# Substitutions in a nanobody against a DUF465 domain-containing protein

A binder that covers charged side chains strips away their water and must offer something in return. This site on a DUF465 domain-containing protein from Alphaproteobacteria posed that problem across a mostly helical surface, with acidic and basic stretches lying among nonpolar residues. All structures and binding effects described here were computed, and none was measured.

Target sequence: MSKDETALVQELLVKNSEFRTLHEEHQSLKQQIGETGRTMDQFTVERLKKRKLQLKDQMAIILAASSKG

Starting nanobody (VHH): QVQLQESGGGLVQPGGSLRLSCAASGSISSLYVTGWYRQAPGKQREPVAISTGGDYPDYAEPVKGRFTISRDNAQNKVYLQMNSLKPEDTAVYYCWLKQPGVRPPSWGQGTQVTVSS

The predicted pose of the binder on its target:
Amino acid sequence: MSKDETALVQELLVKNSEFRTLHEEHQSLKQQIGETGRTMDQFTVERLKKRKLQLKDQMAIILAASSKG
Amino acid sequence: QVQLQESGGGLVQPGGSLRLSCAASGSISSLYVTGWYRQAPGKQREPVAISTGGDYPDYAEPVKGRFTISRDNAQNKVYLQMNSLKPEDTAVYYCWLKQPGVRPPSWGQGTQVTVSS
């Protein structure tokens, strides 16, 4: 992640409630995948990973829109 | 540690509907992951449905289009609406909940669902 993208992410976390909610959920899933990957079935783990990726993609869309504006 | 209790199971005819409830003893955050598993006689426990953080559902293939998971974080409840029930859905249904930083997940004691004429 470039220095310009890092600064924009920090700004979005402060100013954009949608982006902040997505980021919190993403960080929570990242942690929970590490905690459940050894104690839950493969279907459950793969669904958590799928959702985490969707959140990352959603944040990337917001980031790209903000950098063009 | 949060305690979970299922209710709403019972005997129902094929094609019928049931709504399972899962009551949590403490607050449910939108950041918790929750879901339902089931175990039929003589079979291993299998996943049914999952709801991640912002109430984002996903389903095992045998129940897609027939079952709906939902949750009410304000009332500390998780639900499973089961429509178009088939004899193959007969099982004990368990709810579970995973809190970030807390291991292991919480599990309910289960509720029996029997689909038979």

Numbering ran sequentially along each chain, without an antibody scheme. Every substitution was made in the binder, on the best sequence so far, called the working design.

1. The first design combined Val33Thr, Asp55Arg and Tyr56Phe. Val33 in CDR1 had rested against target Leu48; in CDR2, Asp55 had lacked a steady partner and Tyr56 had met target Arg51. Predicted binding was essentially unchanged, and the starting sequence was kept. Thr33 added a hydrogen bond to target Gln32, while Arg55 brought positive charge near target Arg51, so the effects may have cancelled.

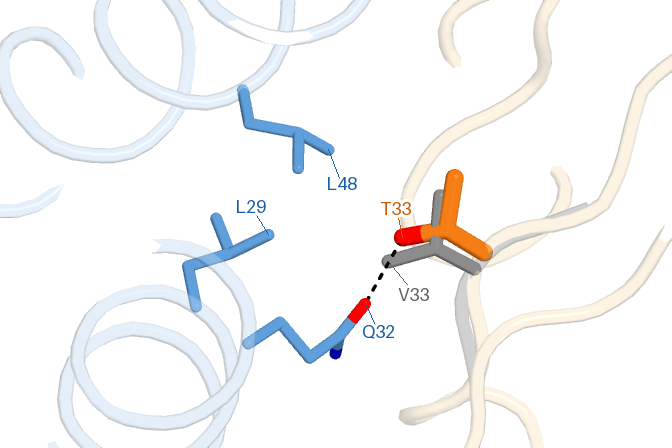
Val33Thr is shown with target Leu29, Gln32 and Leu48, the old side chain in gray, the new in orange and target residues in blue. Dashes in these pictures mark polar contacts in a single prediction; a bond that most other predictions lack is treated as absent in the text.

2. Leu31Lys and Tyr32Leu in CDR1 accompanied Gly101Leu in CDR3. Leu31 had lain against target Glu24, Glu25 and Ser28, Tyr32 had grazed target Gln32, and the Gly101 backbone had hydrogen-bonded to target Glu35. A large predicted loss followed. The complex could not be modelled reliably, leaving no contacts to explain why, although lysine might have seemed suited to acidic neighbours.

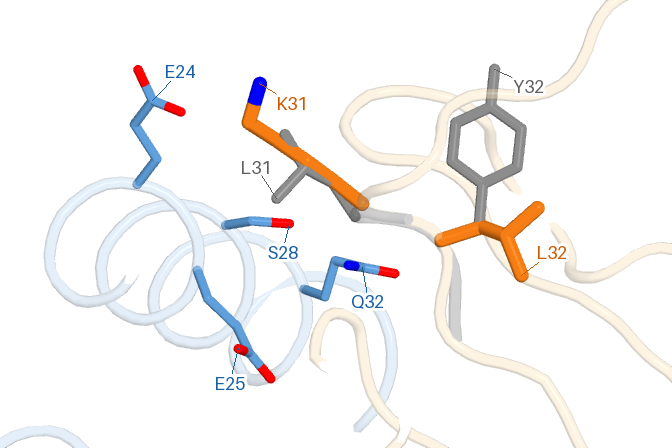
Leu31Lys and Tyr32Leu appear with target Glu24, Glu25, Ser28 and Gln32.

3. Thr52Val and Tyr56Phe each removed a hydroxyl from a CDR2 residue that had touched target Arg51. The prediction held level, and neither was kept. Val52 extended its contacts to target Leu29 and Leu48, but binder Ile50 left Leu48 and binder Asp58 lost its salt bridge to target Lys50, possibly offsetting the new packing.

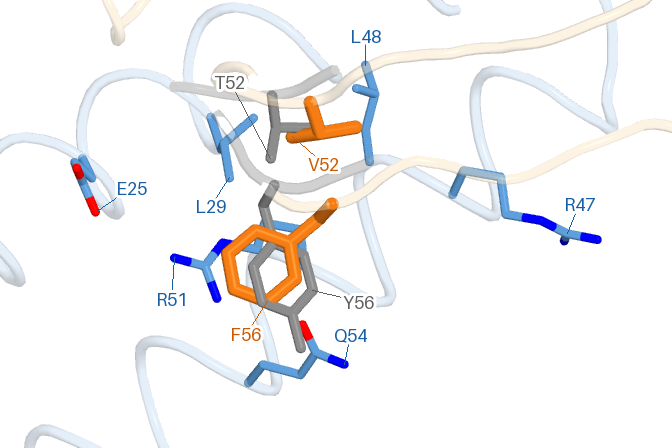
Thr52Val and Tyr56Phe appear with target Leu29, Leu48 and Arg51.

4. Leu31Tyr, Tyr56Gln and Gly101Thr altered residues that had contacted, respectively, the target's Glu24, Glu25 and Ser28 patch, its Arg51 and its Glu35. The design suffered a large predicted loss. No dependable binding geometry emerged; extra bulk at positions 31 and 101, both of which had made backbone hydrogen bonds, was one possible cause.

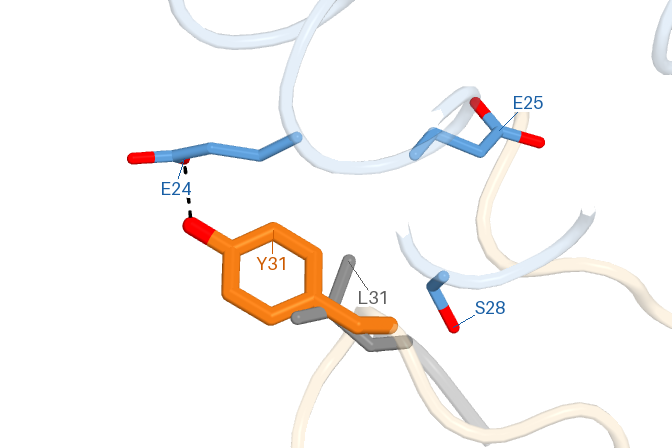
Leu31Tyr is drawn beside target Glu24, Glu25 and Ser28.

5. Ile50Asn in CDR2 was paired with Pro105Asn in CDR3. Ile50 had nestled against target Thr44, Arg47 and Leu48, whereas Pro105 had only skimmed target Thr39 and Met40. The predicted loss was large, and the binder's placement became uncertain. Burying an amide where a hydrocarbon had fitted may have been costly, though neither substitution was tested alone.

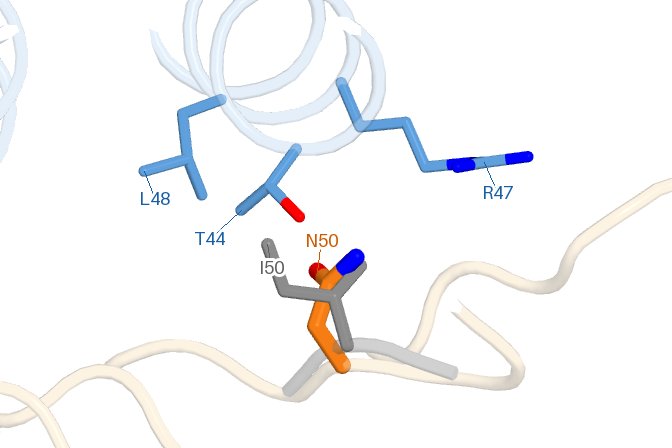
Ile50Asn is shown with target Thr44, Arg47 and Leu48.

6. Tyr56Phe was made alone, on the ring that had leaned against target Arg51. Predicted binding stayed about the same, so tyrosine remained. Phenylalanine preserved the contact, suggesting that the hydroxyl contributed little.

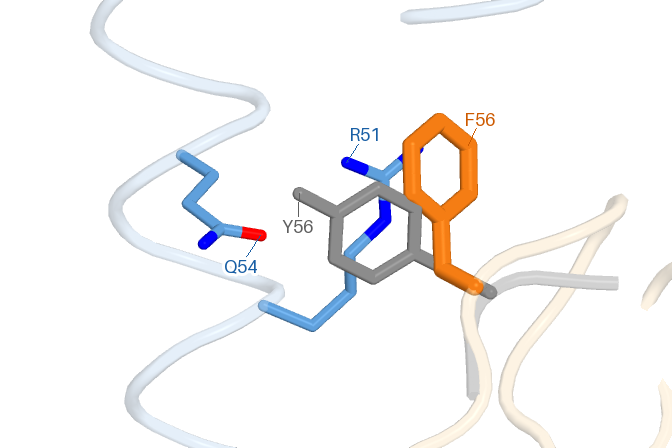
Tyr56Phe appears beside target Arg51 and Gln54.

7. Pro57Ser changed a CDR2 residue with no persistent target contact. It brought a predicted gain and entered the working design. Ser57 found no partner either, but binder Thr52 exchanged contact with target Arg51 for a hydrogen bond to target Glu25, and binder Tyr56 reached target Arg47. Framework Tyr37 lost its hydrogen bond to target Thr44. Removing proline's backbone constraint may have let the loop settle differently.

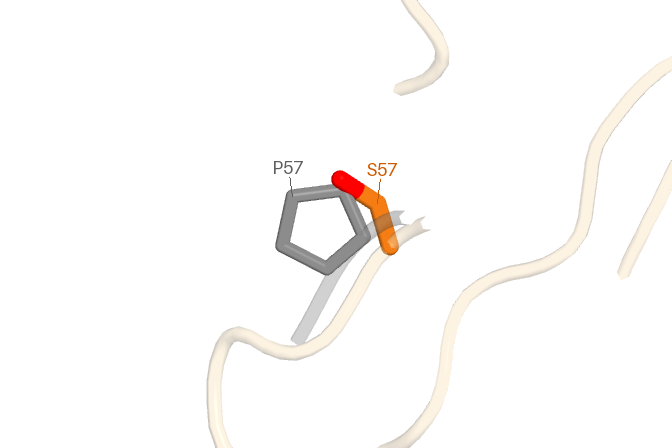
Pro57Ser is shown with no target residue near enough to draw.

8. Val33Asn, Thr52Lys and Gly101Tyr spanned all three CDRs. The old residues had met target Leu48, Glu25 and Glu35, respectively, the latter two through hydrogen bonds. The result was a large predicted loss, without a trustworthy model of the complex. An amide against leucine or crowding by the larger side chains could have been responsible.

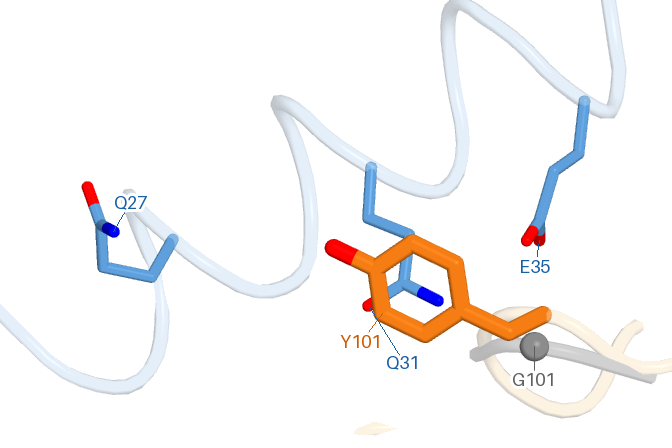
Gly101Tyr, overlaid on the earlier design's pose, appears with target Gln27, Gln31 and Glu35.

9. Thr52Lys and Tyr56Glu put charges into CDR2, where Thr52 had bonded to target Glu25 and Tyr56 had lain along target Arg47 and Arg51. This gave a large predicted loss and no reliable placement. Both charges looked complementary to their neighbours, but pairing them may not have repaid the cost of shedding water and losing the ring.

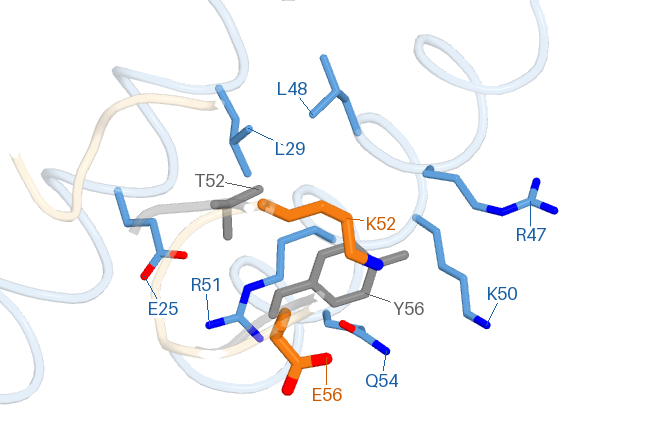
Thr52Lys and Tyr56Glu are drawn with target Glu25, Leu29, Arg47 and Arg51.

10. Tyr32Leu came with Asp58Trp. Tyr32 had brushed target Gln32, and Asp58 in CDR2 had formed a salt bridge with target Arg47. A large loss was predicted, with the binding geometry unresolved. Replacing that bridge with a bulky neutral ring was a plausible cause, though Tyr32Leu could have contributed.

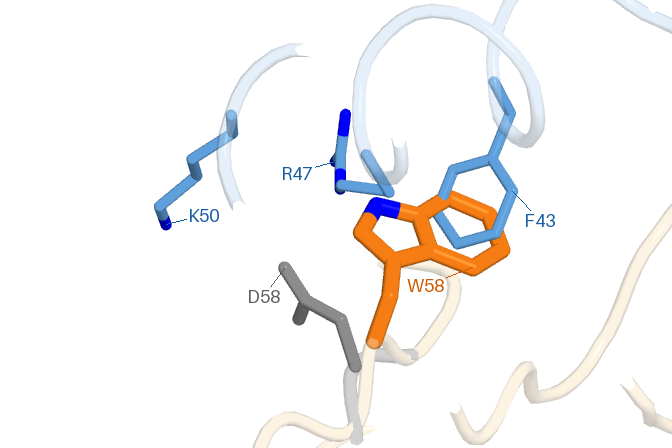
Asp58Trp, overlaid on the earlier design's pose, appears with target Phe43, Arg47 and Lys50.

11. Thr52Val, Asp55Arg and Pro105Asp were introduced together. Thr52 had hydrogen-bonded to target Glu25, Asp55 had no regular partner, and Pro105 had by now settled against target Met40. A predicted gain made this the working design. Val52 met target Leu29, Leu48 and Arg51, while Arg55 and Asp105 made only glancing contacts. Elsewhere, binder Tyr56 reached target Lys50, and binder Tyr37 regained its hydrogen bond to target Thr44, though some other contacts lapsed. Valine plausibly suited the leucines, but it had brought no gain in design 3, so credit belonged to the combination.

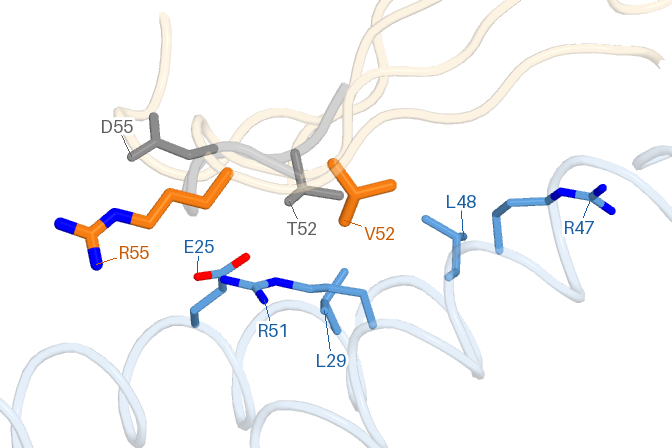
Thr52Val and Asp55Arg appear with target Glu25, Leu29, Leu48 and Arg51.

12. Ser30Arg and Val33Thr modified CDR1, where Ser30 had made no lasting contact and Val33 had touched target Leu48. The pair produced a predicted gain and was carried forward. Arg30 formed a salt bridge with target Glu24. Thr33, shaped like valine but bearing a hydroxyl, kept the Leu48 contact and hydrogen-bonded to target Gln32. Together these probably outweighed the lost salt bridge between binder Lys98 and target Glu35.

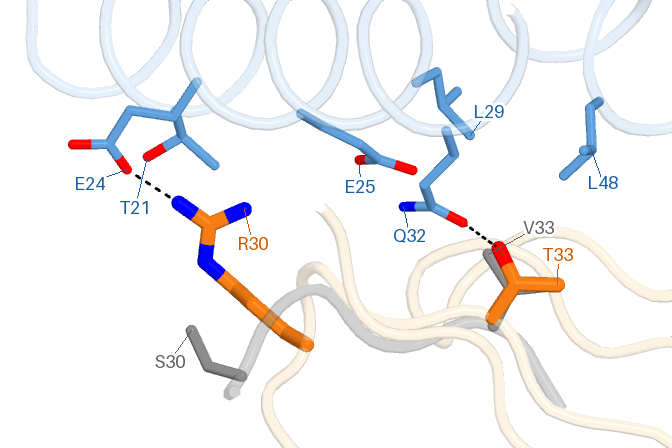
Ser30Arg and Val33Thr are shown with target Glu24, Gln32 and Leu48.

13. Leu31Ile, Tyr32Asp and Asp58Pro came next. Leu31 had made backbone hydrogen bonds to target Ser28 and Gln32, Tyr32 had grazed that glutamine, and Asp58 had paired with target Arg47. The predicted loss was large, and no credible arrangement was found. As in design 10, positions 32 and 58 changed together, so removal of the salt bridge remained only a candidate explanation.

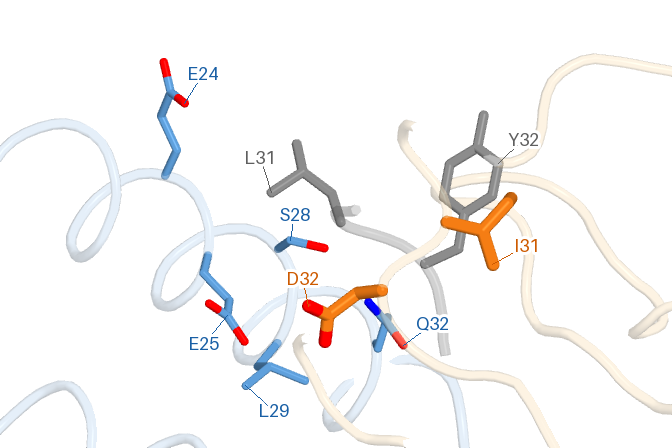
Leu31Ile and Tyr32Asp, overlaid on the earlier design's pose, appear with target Glu24, Glu25, Ser28 and Gln32.

14. Thr33Ile, Tyr59Phe and Pro100Thr changed one residue in each CDR. Thr33 had engaged target Gln32 and Leu48, Tyr59 had skimmed target Phe43 and Arg47, and Pro100 had rested on target Gln31 and Gln32. The design showed a predicted loss. Thr100 added hydrogen bonds to target Ser28 and Gln32, but Ile33 lacked threonine's hydrogen bond, and binder Leu31 lost its backbone bond to Ser28. The new polar contacts may have displaced better ones.

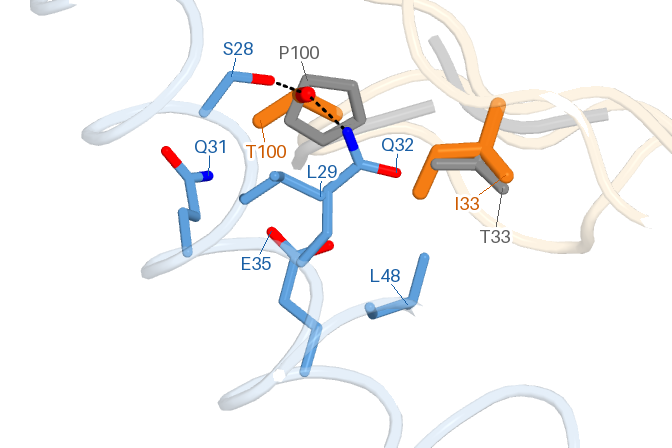
Pro100Thr and Thr33Ile are drawn with target Ser28, Gln31, Gln32 and Leu48.

15. Arg55Asp restored the original aspartate alongside Tyr56Phe. Arg55 had scarcely reached target Arg51, while Tyr56 had covered target Arg47, Lys50 and Arg51. No appreciable change was predicted, and the working design stood. Phe56 kept those contacts and added target Gln54. Asp55 stayed peripheral, suggesting that charge there mattered little.

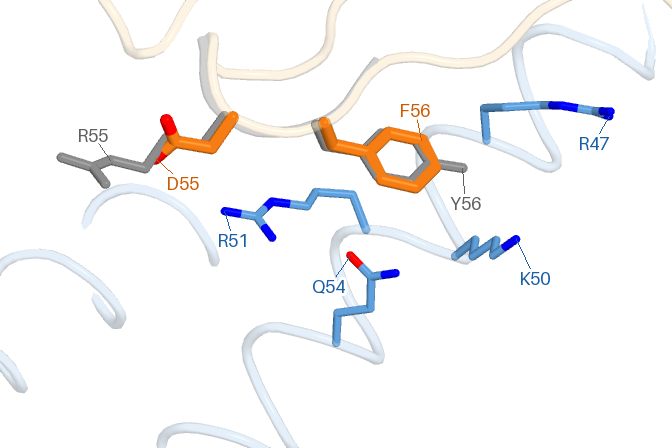
Tyr56Phe and Arg55Asp appear with target Arg47, Lys50, Arg51 and Gln54.

16. Arg30Tyr, Tyr56Asn and Arg103Tyr were combined. Arg30 had paired with target Glu24, Tyr56 had covered the basic patch, and Arg103 in CDR3 had lain against target Glu35. A predicted loss resulted. Tyr30 replaced the salt bridge with a hydrogen bond, Asn56 bonded to target Gln54 but left Arg47 and Lys50, and Tyr103 found no steady partner. Any of these could have contributed.

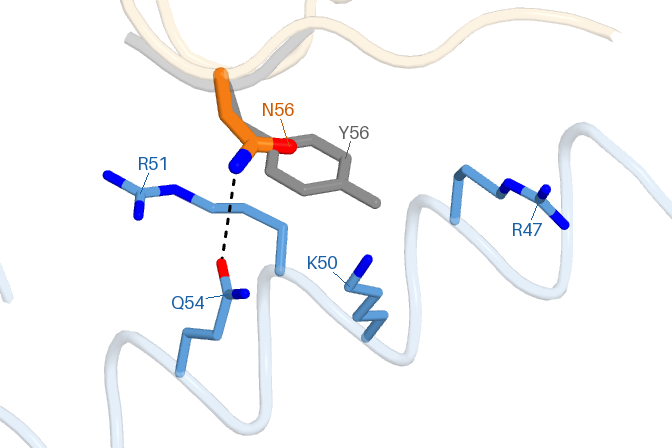
Tyr56Asn is shown with target Arg47, Lys50, Arg51 and Gln54.

17. Tyr32Ser, Tyr56Ser and Asp58Asn removed two rings and a charge. Tyr32 had lightly touched target Gln32, Tyr56 had spanned the basic patch, and Asp58 had bridged to target Arg47. The outcome was a large predicted loss, with no dependable structure to inspect. Giving up both ring packing and charge pairing around Arg47 was a likely reason.

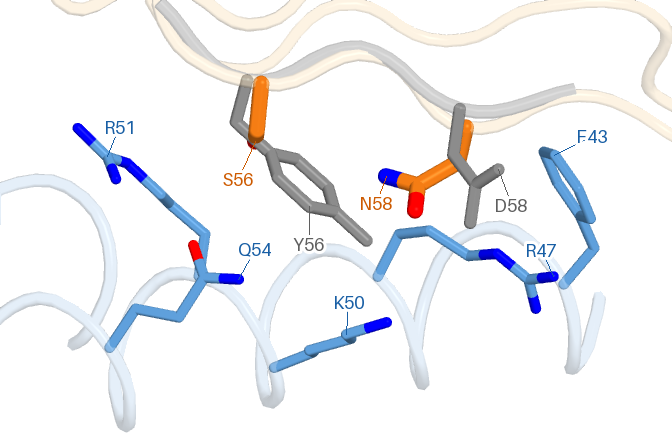
Tyr56Ser and Asp58Asn, overlaid on the earlier design's pose, appear with target Arg47, Lys50 and Arg51.

18. Val52Ala joined Ser57Ala and Arg103Leu. Val52 had fitted against target Leu29, Leu48 and Arg51, Ser57 had lacked a partner, and Arg103 had met target Glu35. The combination gave a predicted loss. Ala52 hardly reached the leucines and Leu103 only brushed Glu35, which pointed to poorer packing; Ala57 made no steady contact.

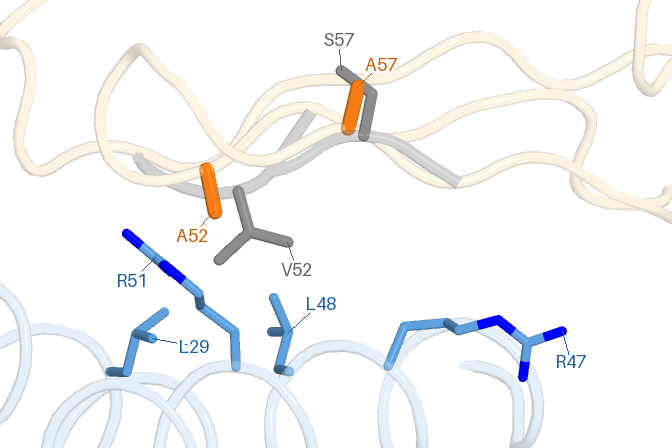
Val52Ala and Ser57Ala are drawn with target Leu29, Arg47, Leu48 and Arg51.

19. Val52Ala alone shortened the side chain that had touched target Leu29, Leu48 and Arg51. A loss was predicted. Alanine made only marginal contact with the leucines, and binder Ile50 withdrew from target Phe43 and Thr44. New salt bridges, from binder Arg30 to target Glu25 and binder Asp58 to target Lys50, apparently could not replace the missing nonpolar contact.

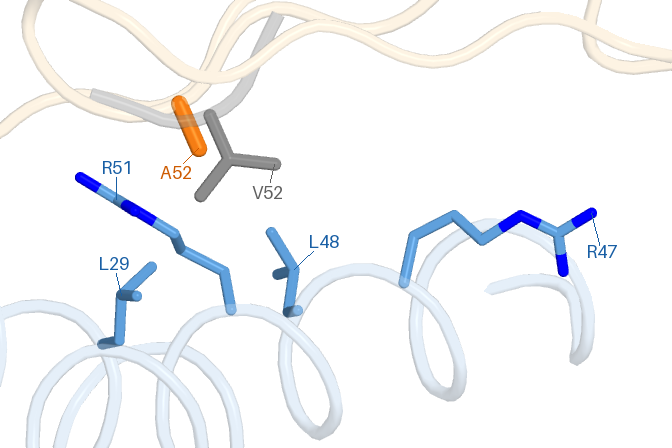
Val52Ala appears with target Leu29, Arg47, Leu48 and Arg51.

Design 12 was the best overall, carrying Ser30Arg, Val33Thr, Thr52Val, Asp55Arg, Pro57Ser and Pro105Asp. It showed a large predicted gain over the start, with a confidently modelled interface.

Final sequence: QVQLQESGGGLVQPGGSLRLSCAASGSISRLYTTGWYRQAPGKQREPVAISVGGRYSDYAEPVKGRFTISRDNAQNKVYLQMNSLKPEDTAVYYCWLKQPGVRPDSWGQGTQVTVSS

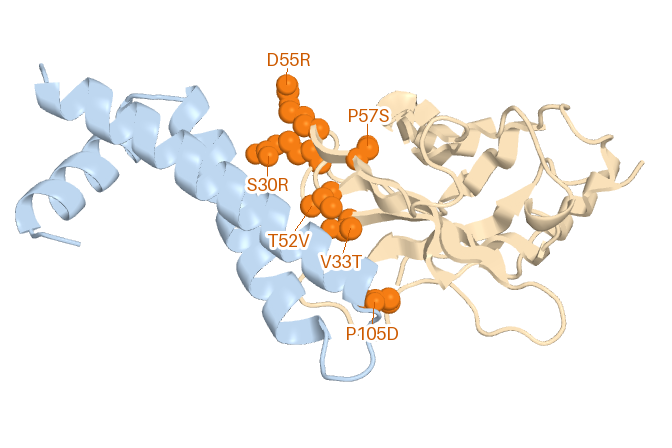
The whole final complex is shown with the target pale blue, the binder pale orange and side chains differing from the start as orange spheres.

The predictions favored a binder that matched each part of the surface. Near target Leu29 and Leu48, they preferred valine to alanine at binder position 52, with nonpolar Ile50 against target Phe43 and Thr44. At the target's basic patch, they favored an aromatic ring at binder position 56, either tyrosine or phenylalanine, and Asp58 opposite target Arg47. Serine was preferred to proline between them, probably for its effect on the loop. Along the target's acidic stretch, they favored binder Arg30 and Thr33 together, supplying a positive charge and a small hydrogen-bonding side chain. Binder Leu31 and Gly101 provided backbone hydrogen bonds, supported by framework Tyr37 and Pro47 and by CDR3 Trp96, Lys98, Pro100 and Arg103.

The predictions disfavored designs that enlarged Gly101, replaced Leu31, Tyr32 or Asp58, made position 50 polar, put lysine at 52 or removed the ring at 56. Each of those warnings came from combined substitutions, so each was less certain than the predicted cost of trimming Val52 to alanine.